# Reading an antibody interface on a bacterial PIN domain

The surface this antibody covers is made of helices, a stretch of strand and neighbouring loops, where oily side chains lie among charged ones. It belongs to the target, a bacterial PIN domain-containing protein, and the binder is an Fv with a heavy and a light chain.

Target sequence: MGQKRQTINRLPTVFIDSSVFFTAVNSPTGGSSKVFSLSREKFYLITSKVVLAETERNIRKKLLSFHLDRFFMLVNKLEVLEQLPNEKLIKKAEQAIVKKDAVILSEAKQAQADYLLTLDIKHFKTKKAKKFVMPTQIVTPKELLQ

Starting design: VH: EVQLVESGGGLVQPGGSLRLSCAASEFTFSTKAMSWVRQAPGKGLEWVSVINQLGYAFYADSVKGRFTISRDNSKNTLYLQMNSLRAEDTGVYYCARLRFGLLDYWGQGTLVTVSS VL: DIQMTQSPSSLSASVGDRVTITCQASQDVSNYLNWYQQKPGKAPKLLIFDVSNLQTGVPSRFSASGSGTDFTFTISSLQPEDIATYYCHQELNFPSTFGQGTRLEIK

Numbering runs sequentially along each chain, not by an antibody scheme. Binder residues are marked heavy or light, and all others are the target's. Each trial alters the parent sequence, meaning the best design so far, and is compared with it. Every structure and outcome here is computed, and none has been confirmed by experiment.

## Trial 1: Heavy 54 and 100

What follows from heavy L to I at position 54 and heavy F to Y at position 100? Heavy L54 rests against L52, F71 and F72. Heavy F100 nestles among I8, R40, Y44, L78 and E79, and its backbone hydrogen-bonds to R40.

Result: The pair is predicted to impair binding severely and is dropped. No reliable pose emerges. Altered branching or an added hydroxyl may fit poorly, but the two cannot be separated.

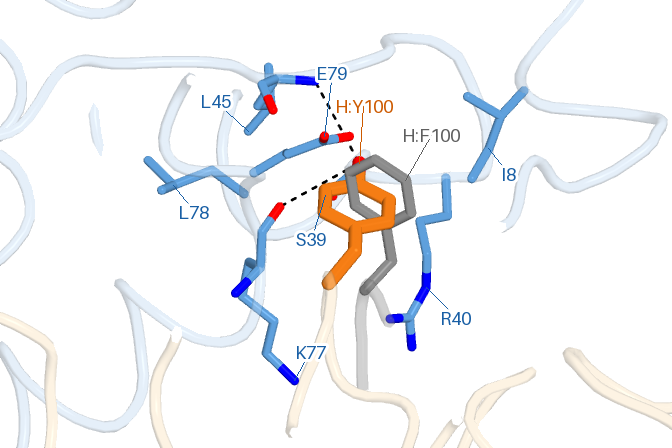
Heavy F to Y at position 100 near R40, L78 and E79, with the old side chain gray, the new one orange and target residues blue. Here and below, any dashes link polar atoms that lie close in one sampled model; the description keeps to bonds found in a majority of the models.

## Trial 2: Heavy 30 and 102

How does the design fare with heavy S to L at position 30 and heavy L to I at position 102? Heavy S30 grazes K49, while heavy L102 leans on R40.

Result: It comes out far behind in the prediction, so the parent sequence stays. The binder cannot be placed with confidence, leaving no contacts to explain the loss.

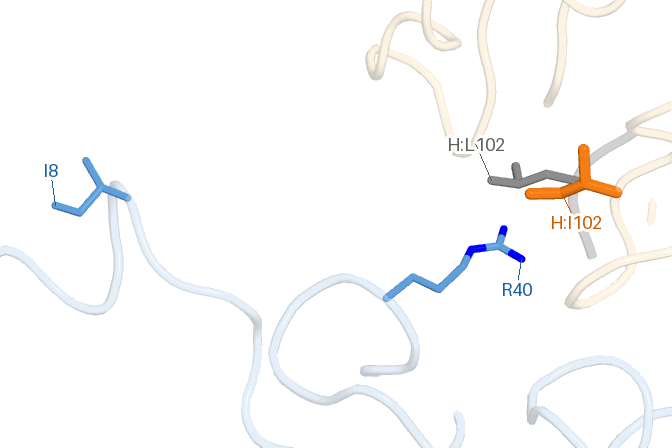
Heavy L to I at position 102, with I8 and R40.

## Trial 3: Light 94

What does light F to Q at position 94 do? This CDR-L3 ring lies against M73, on a target helix.

Result: The change is predicted to diminish binding and is not kept. The pose is uncertain, but a polar amide is plausibly a poorer partner for methionine than an aromatic ring.

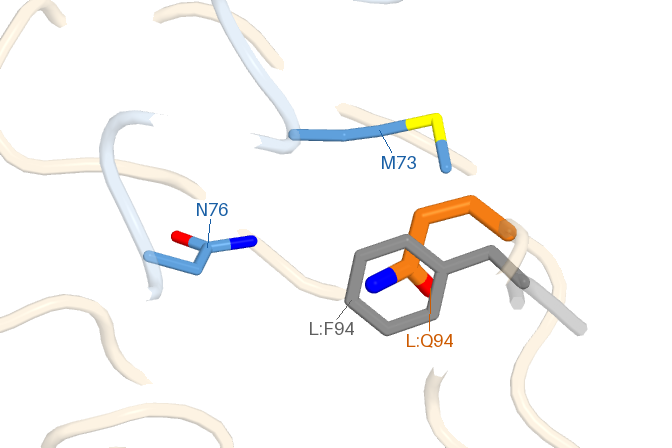
Light F to Q at position 94, with M73 and N76.

## Trial 4: Heavy 28 and 100

What about heavy T to I at position 28 with heavy F to E at position 100? Heavy T28 touches E82, and heavy F100, in CDR-H3, sits between R40, Y44, L78 and their neighbours.

Result: This combination is predicted to be strongly deleterious and is discarded, with no dependable pose. Both replacements of heavy F100 fare badly, suggesting that the site prefers a nonpolar ring, though each comes with a second change.

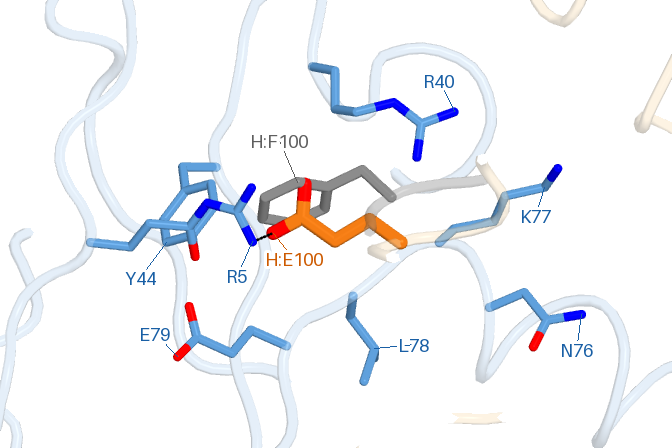
Heavy F to E at position 100, with R40, Y44, L78 and E79.

## Trial 5: Heavy 52

What happens with heavy N to F at position 52? This CDR-H2 asparagine hydrogen-bonds to the backbone of F72.

Result: The change is predicted to improve binding greatly and enters the parent sequence. The ring settles against F72, V75 and N76, and covering this largely oily helix face probably outweighs the lost hydrogen bond. Elsewhere, heavy S30 gains a hydrogen bond to K49, heavy K32 a salt bridge to E82, and heavy L54 a contact with A53. Light N31 loses its hydrogen bond to E41.

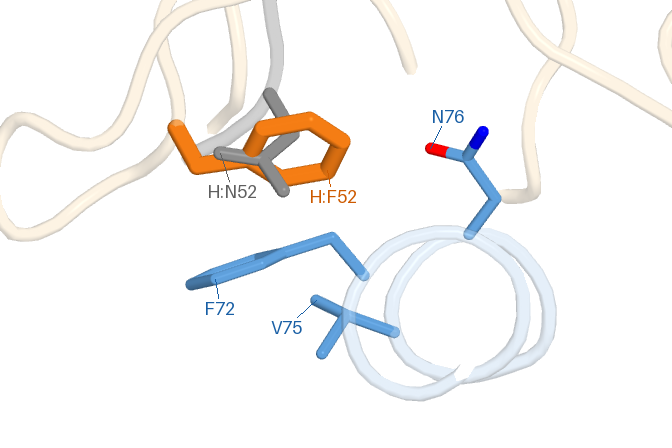
Heavy N to F at position 52, with F72, V75 and N76.

## Trial 6: Heavy 31 and 56

What is the effect of heavy T to H at position 31 and heavy Y to K at position 56? Heavy T31 meets the loop residues V80, L81 and E82, while heavy Y56 covers L68 and F72.

Result: The variant is predicted to bind much more weakly and is set aside. Heavy H31 touches K49, L81 and E82 but leaves V80, and heavy K56 keeps only F72. Either loss of hydrophobic contact could contribute.

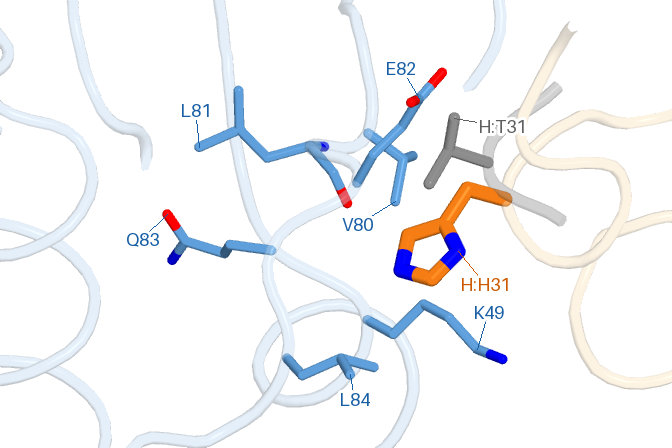
Heavy T to H at position 31, with K49, V80, L81 and E82.

## Trial 7: Light 32 and 56

Where do light Y to D at position 32 and light T to Q at position 56 lead? Light Y32 lies against K77, and light T56 only brushes Q6.

Result: The pair comes out ahead in the prediction, and both changes are carried forward. Light D32 forms a salt bridge with K77, light Q56 finds no lasting partner, and light D50 loses its packing against R40. Charge pairing is the likelier source of the gain, although this trial alone cannot establish that.

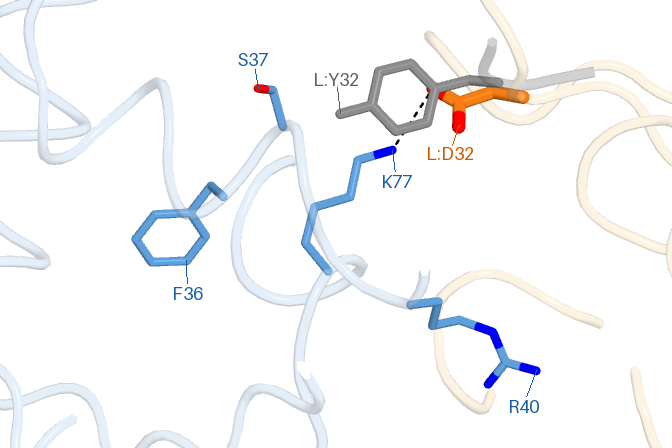
Light Y to D at position 32, with S37, R40 and K77.

## Trial 8: Light 56 and 94

How do light Q to N at position 56 and light F to S at position 94 play out? Light Q56 has no regular partner, while light F94 rests on M73.

Result: Together they are predicted to impair binding, and neither is kept. Light N56 also lacks a partner, and light S94 scarcely reaches M73. As in trial 3, losing the ring's cover over methionine is a plausible cause.

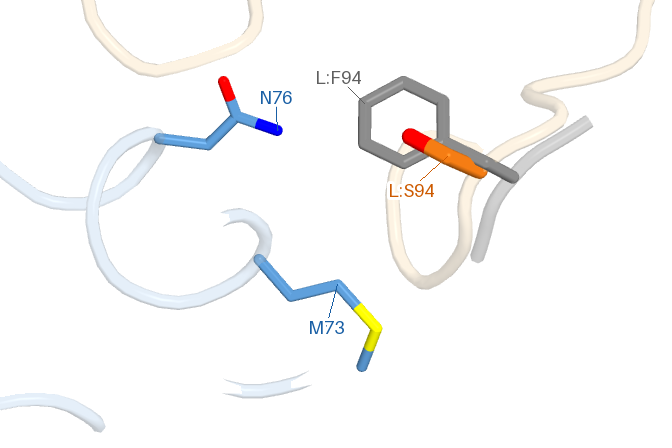
Light F to S at position 94, with M73 and N76.

## Trial 9: Heavy 31

What comes of heavy T to Y at position 31? In the parent sequence, this CDR-H1 threonine contacts V80 and E82.

Result: The tyrosine is predicted to be deleterious, so threonine stays. Heavy Y31 touches K49, L81 and E82 instead, and heavy S30 loses its hydrogen bond to K49. Like histidine earlier, the ring reaches K49, where its bulk may disturb the neighbouring interactions.

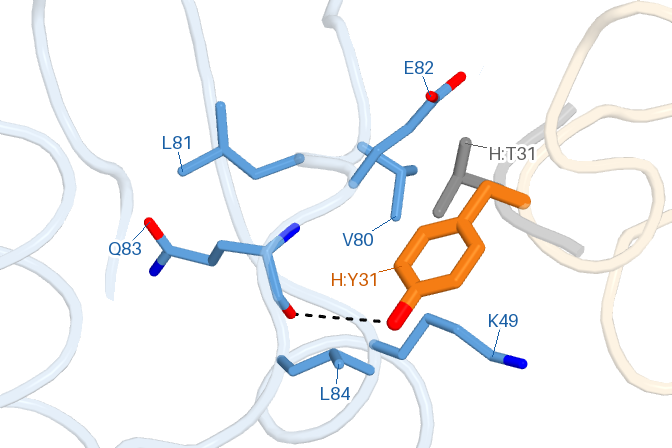
Heavy T to Y at position 31, with K49, V80, L81 and E82.

## Trial 10: Heavy 52

With light D32 and light Q56 in place, what does heavy F to N at position 52 do? The ring currently spans F72, V75 and N76.

Result: The reversal is predicted to diminish binding sharply and is rejected. Heavy N52 touches only F72, and the pose shifts. Heavy L54 gains F71 and heavy L102 gains R40, but heavy K32 loses its bridge to E82, heavy L54 leaves A53 and heavy Y56 leaves L68. The ring seems to seat the surrounding loops as well as itself.

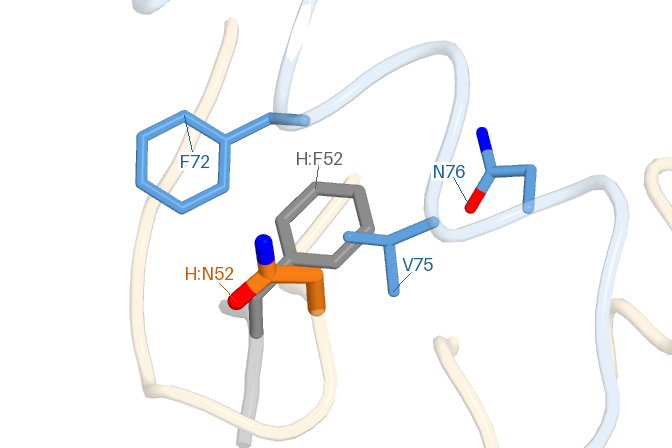
Heavy F to N at position 52, with F72, V75 and N76.

## Trial 11: Heavy 52 and light 56

What if heavy F to N at position 52 comes with light Q to T at position 56? Heavy F52 covers F72, V75 and N76, while light Q56 has no consistent contact.

Result: This version falls far behind in the prediction and is dropped. Heavy N52 again keeps only F72, light T56 skims T7, and heavy L102 meets R40. The links to K49, E82 and A53 gained in trial 5 disappear. Given trial 10, the missing ring is probably enough to explain the loss.

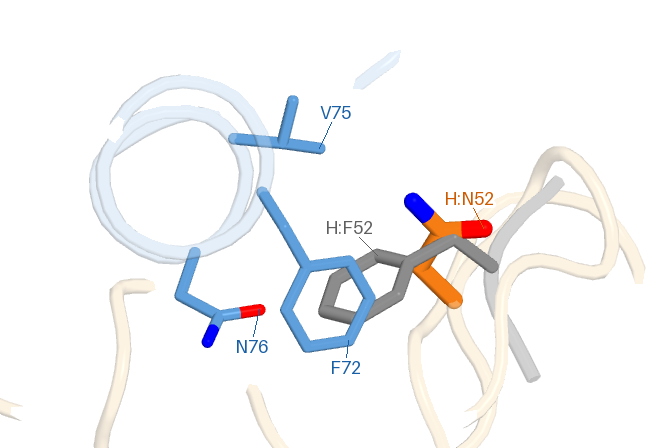
Heavy F to N at position 52, with F72, V75 and N76.

## Trial 12: Light 56

And light Q to T at position 56 alone? This CDR-L2 glutamine holds on to nothing in the target.

Result: The change is predicted to be neutral, and the parent sequence keeps glutamine. Threonine makes no lasting contact either. This points to light D32 as the source of the gain in trial 7.

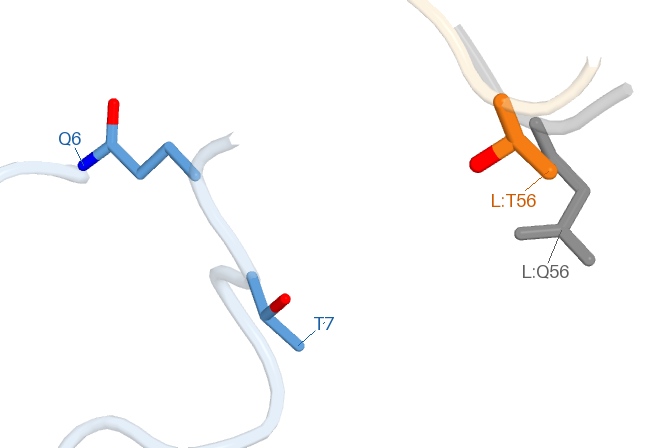
Light Q to T at position 56, with Q6 and T7.

## Trial 13: Light 52 and 54

What do light S to Y at position 52 and light L to A at position 54 bring? Near the start of the target chain, light S52 grazes Q3 and K4, and light L54 touches Q3.

Result: The pair comes out about level in the prediction and is not adopted. Light Y52 lies on K4 and light A54 on R5, both form backbone hydrogen bonds with Q6, and light S65 meets Q3. These added contacts do not explain the flat outcome, though a flexible chain end may offer little anchorage.

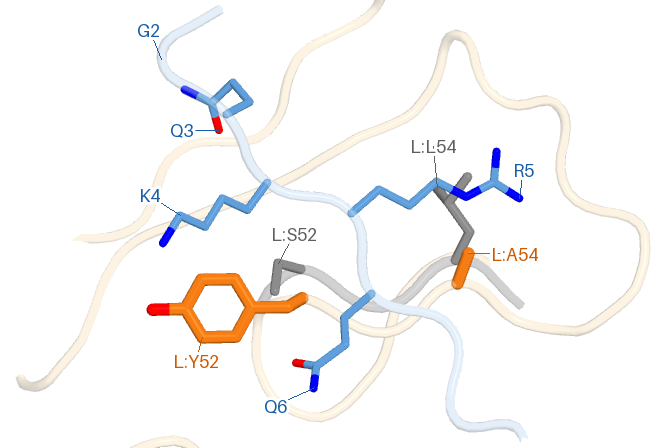
Light S to Y at position 52 and light L to A at position 54, with Q3, K4, R5 and Q6.

## Trial 14: Heavy 31

How does heavy T to S at position 31 compare? The threonine sits against V80 and E82.

Result: Predicted binding is essentially unchanged, and threonine remains. Heavy S31 keeps E82 but lets go of V80. That contact therefore looks dispensable, which makes bulk the likelier problem with the rings tried here.

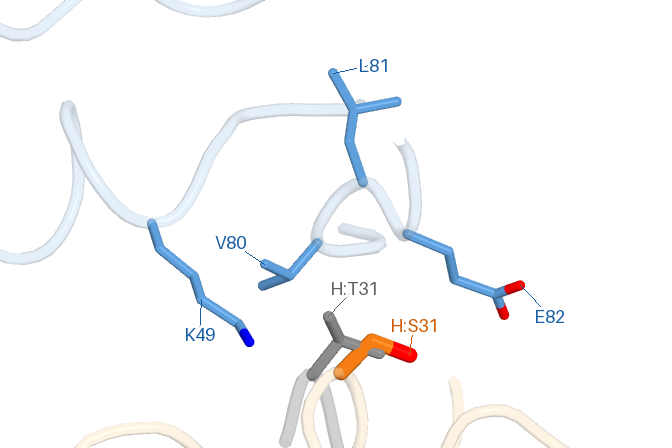
Heavy T to S at position 31, with V80 and E82.

## Trial 15: Heavy 58 and light 91

What follows from heavy F to K at position 58 and light E to N at position 91? Heavy F58 lies against D69 and F72. Light E91, which bridges to R40 and K77 in the starting design, by now has no stable partner.

Result: The pair is predicted to boost binding, and both changes join the parent sequence. Heavy K58 forms a salt bridge with D69, light N91 lightly touches M73 and N76, and light F94 extends onto D69 and F72. The new charge pair, the removal of an unpaired acid and the wider ring contact may each help, but none is isolated.

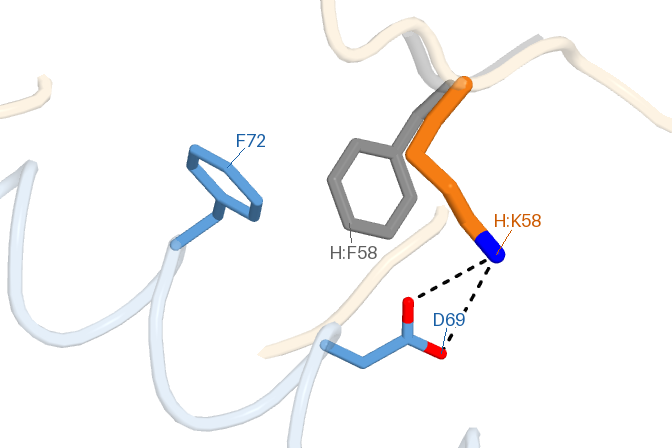
Heavy F to K at position 58, with D69 and F72.

## Trial 16: Heavy 101 and light 92

What happens with heavy G to L at position 101 and light L to A at position 92? Heavy G101 makes a backbone-to-backbone hydrogen bond with N76, and light L92 just reaches M73.

Result: The variant is predicted to bind far more weakly and is discarded. Heavy L101 keeps the hydrogen bond and presses on M73, N76 and K77, while light A92 still brushes M73. The pose shifts: heavy L98 and heavy F100 engage N76 and light F49 meets R40, but heavy Q53 leaves L52 and V80, and light F94 leaves F72. A side chain wedged against the helix may displace the binder, although the light change could contribute.

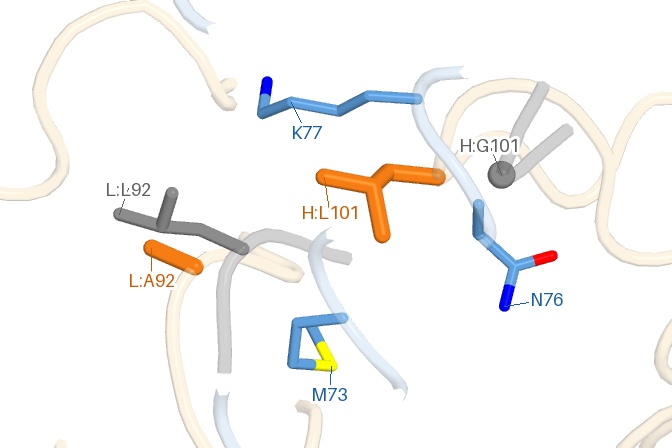
Heavy G to L at position 101 and light L to A at position 92, with M73, N76 and K77.

## The best design

The design from trial 15 is the best overall and comes out far ahead of the start, with a confidently predicted interface. It carries heavy F52 and K58, and light D32, Q56 and N91.

Final design: VH: EVQLVESGGGLVQPGGSLRLSCAASEFTFSTKAMSWVRQAPGKGLEWVSVIFQLGYAKYADSVKGRFTISRDNSKNTLYLQMNSLRAEDTGVYYCARLRFGLLDYWGQGTLVTVSS VL: DIQMTQSPSSLSASVGDRVTITCQASQDVSNDLNWYQQKPGKAPKLLIFDVSNLQQGVPSRFSASGSGTDFTFTISSLQPEDIATYYCHQNLNFPSTFGQGTRLEIK

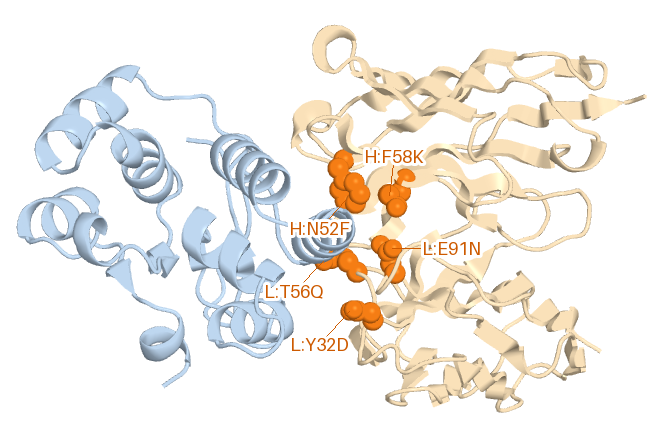
The whole final complex, with the target pale blue, the binder pale orange and the side chains that differ from the start as orange spheres.

## What this target wants

The predictions favor aromatic cover on the helix bearing F72 and M73. Phenylalanine at heavy 52, against F72 and V75, has the clearest support, followed by phenylalanine at light 94, over M73. Heavy L54, Y56 and F100 also fill hydrophobic sites and appear worth keeping, though they change only in paired trials.

Around these, the predictions favor complementary charges: an acid at light 32 for K77 and, less certainly, a lysine at heavy 58 for D69. Heavy K32 with E82, heavy R99 with E79 and light D50 with R40 also form modelled salt bridges, but go untested.

Small residues appear to suit heavy 31, and probably heavy 101, where glycine bonds to the N76 backbone. The predictions argue against bulk at those positions and against polar replacements for the rings at heavy 52 and light 94. They show little to gain from varying light 56 or adding contacts at the start of the target chain.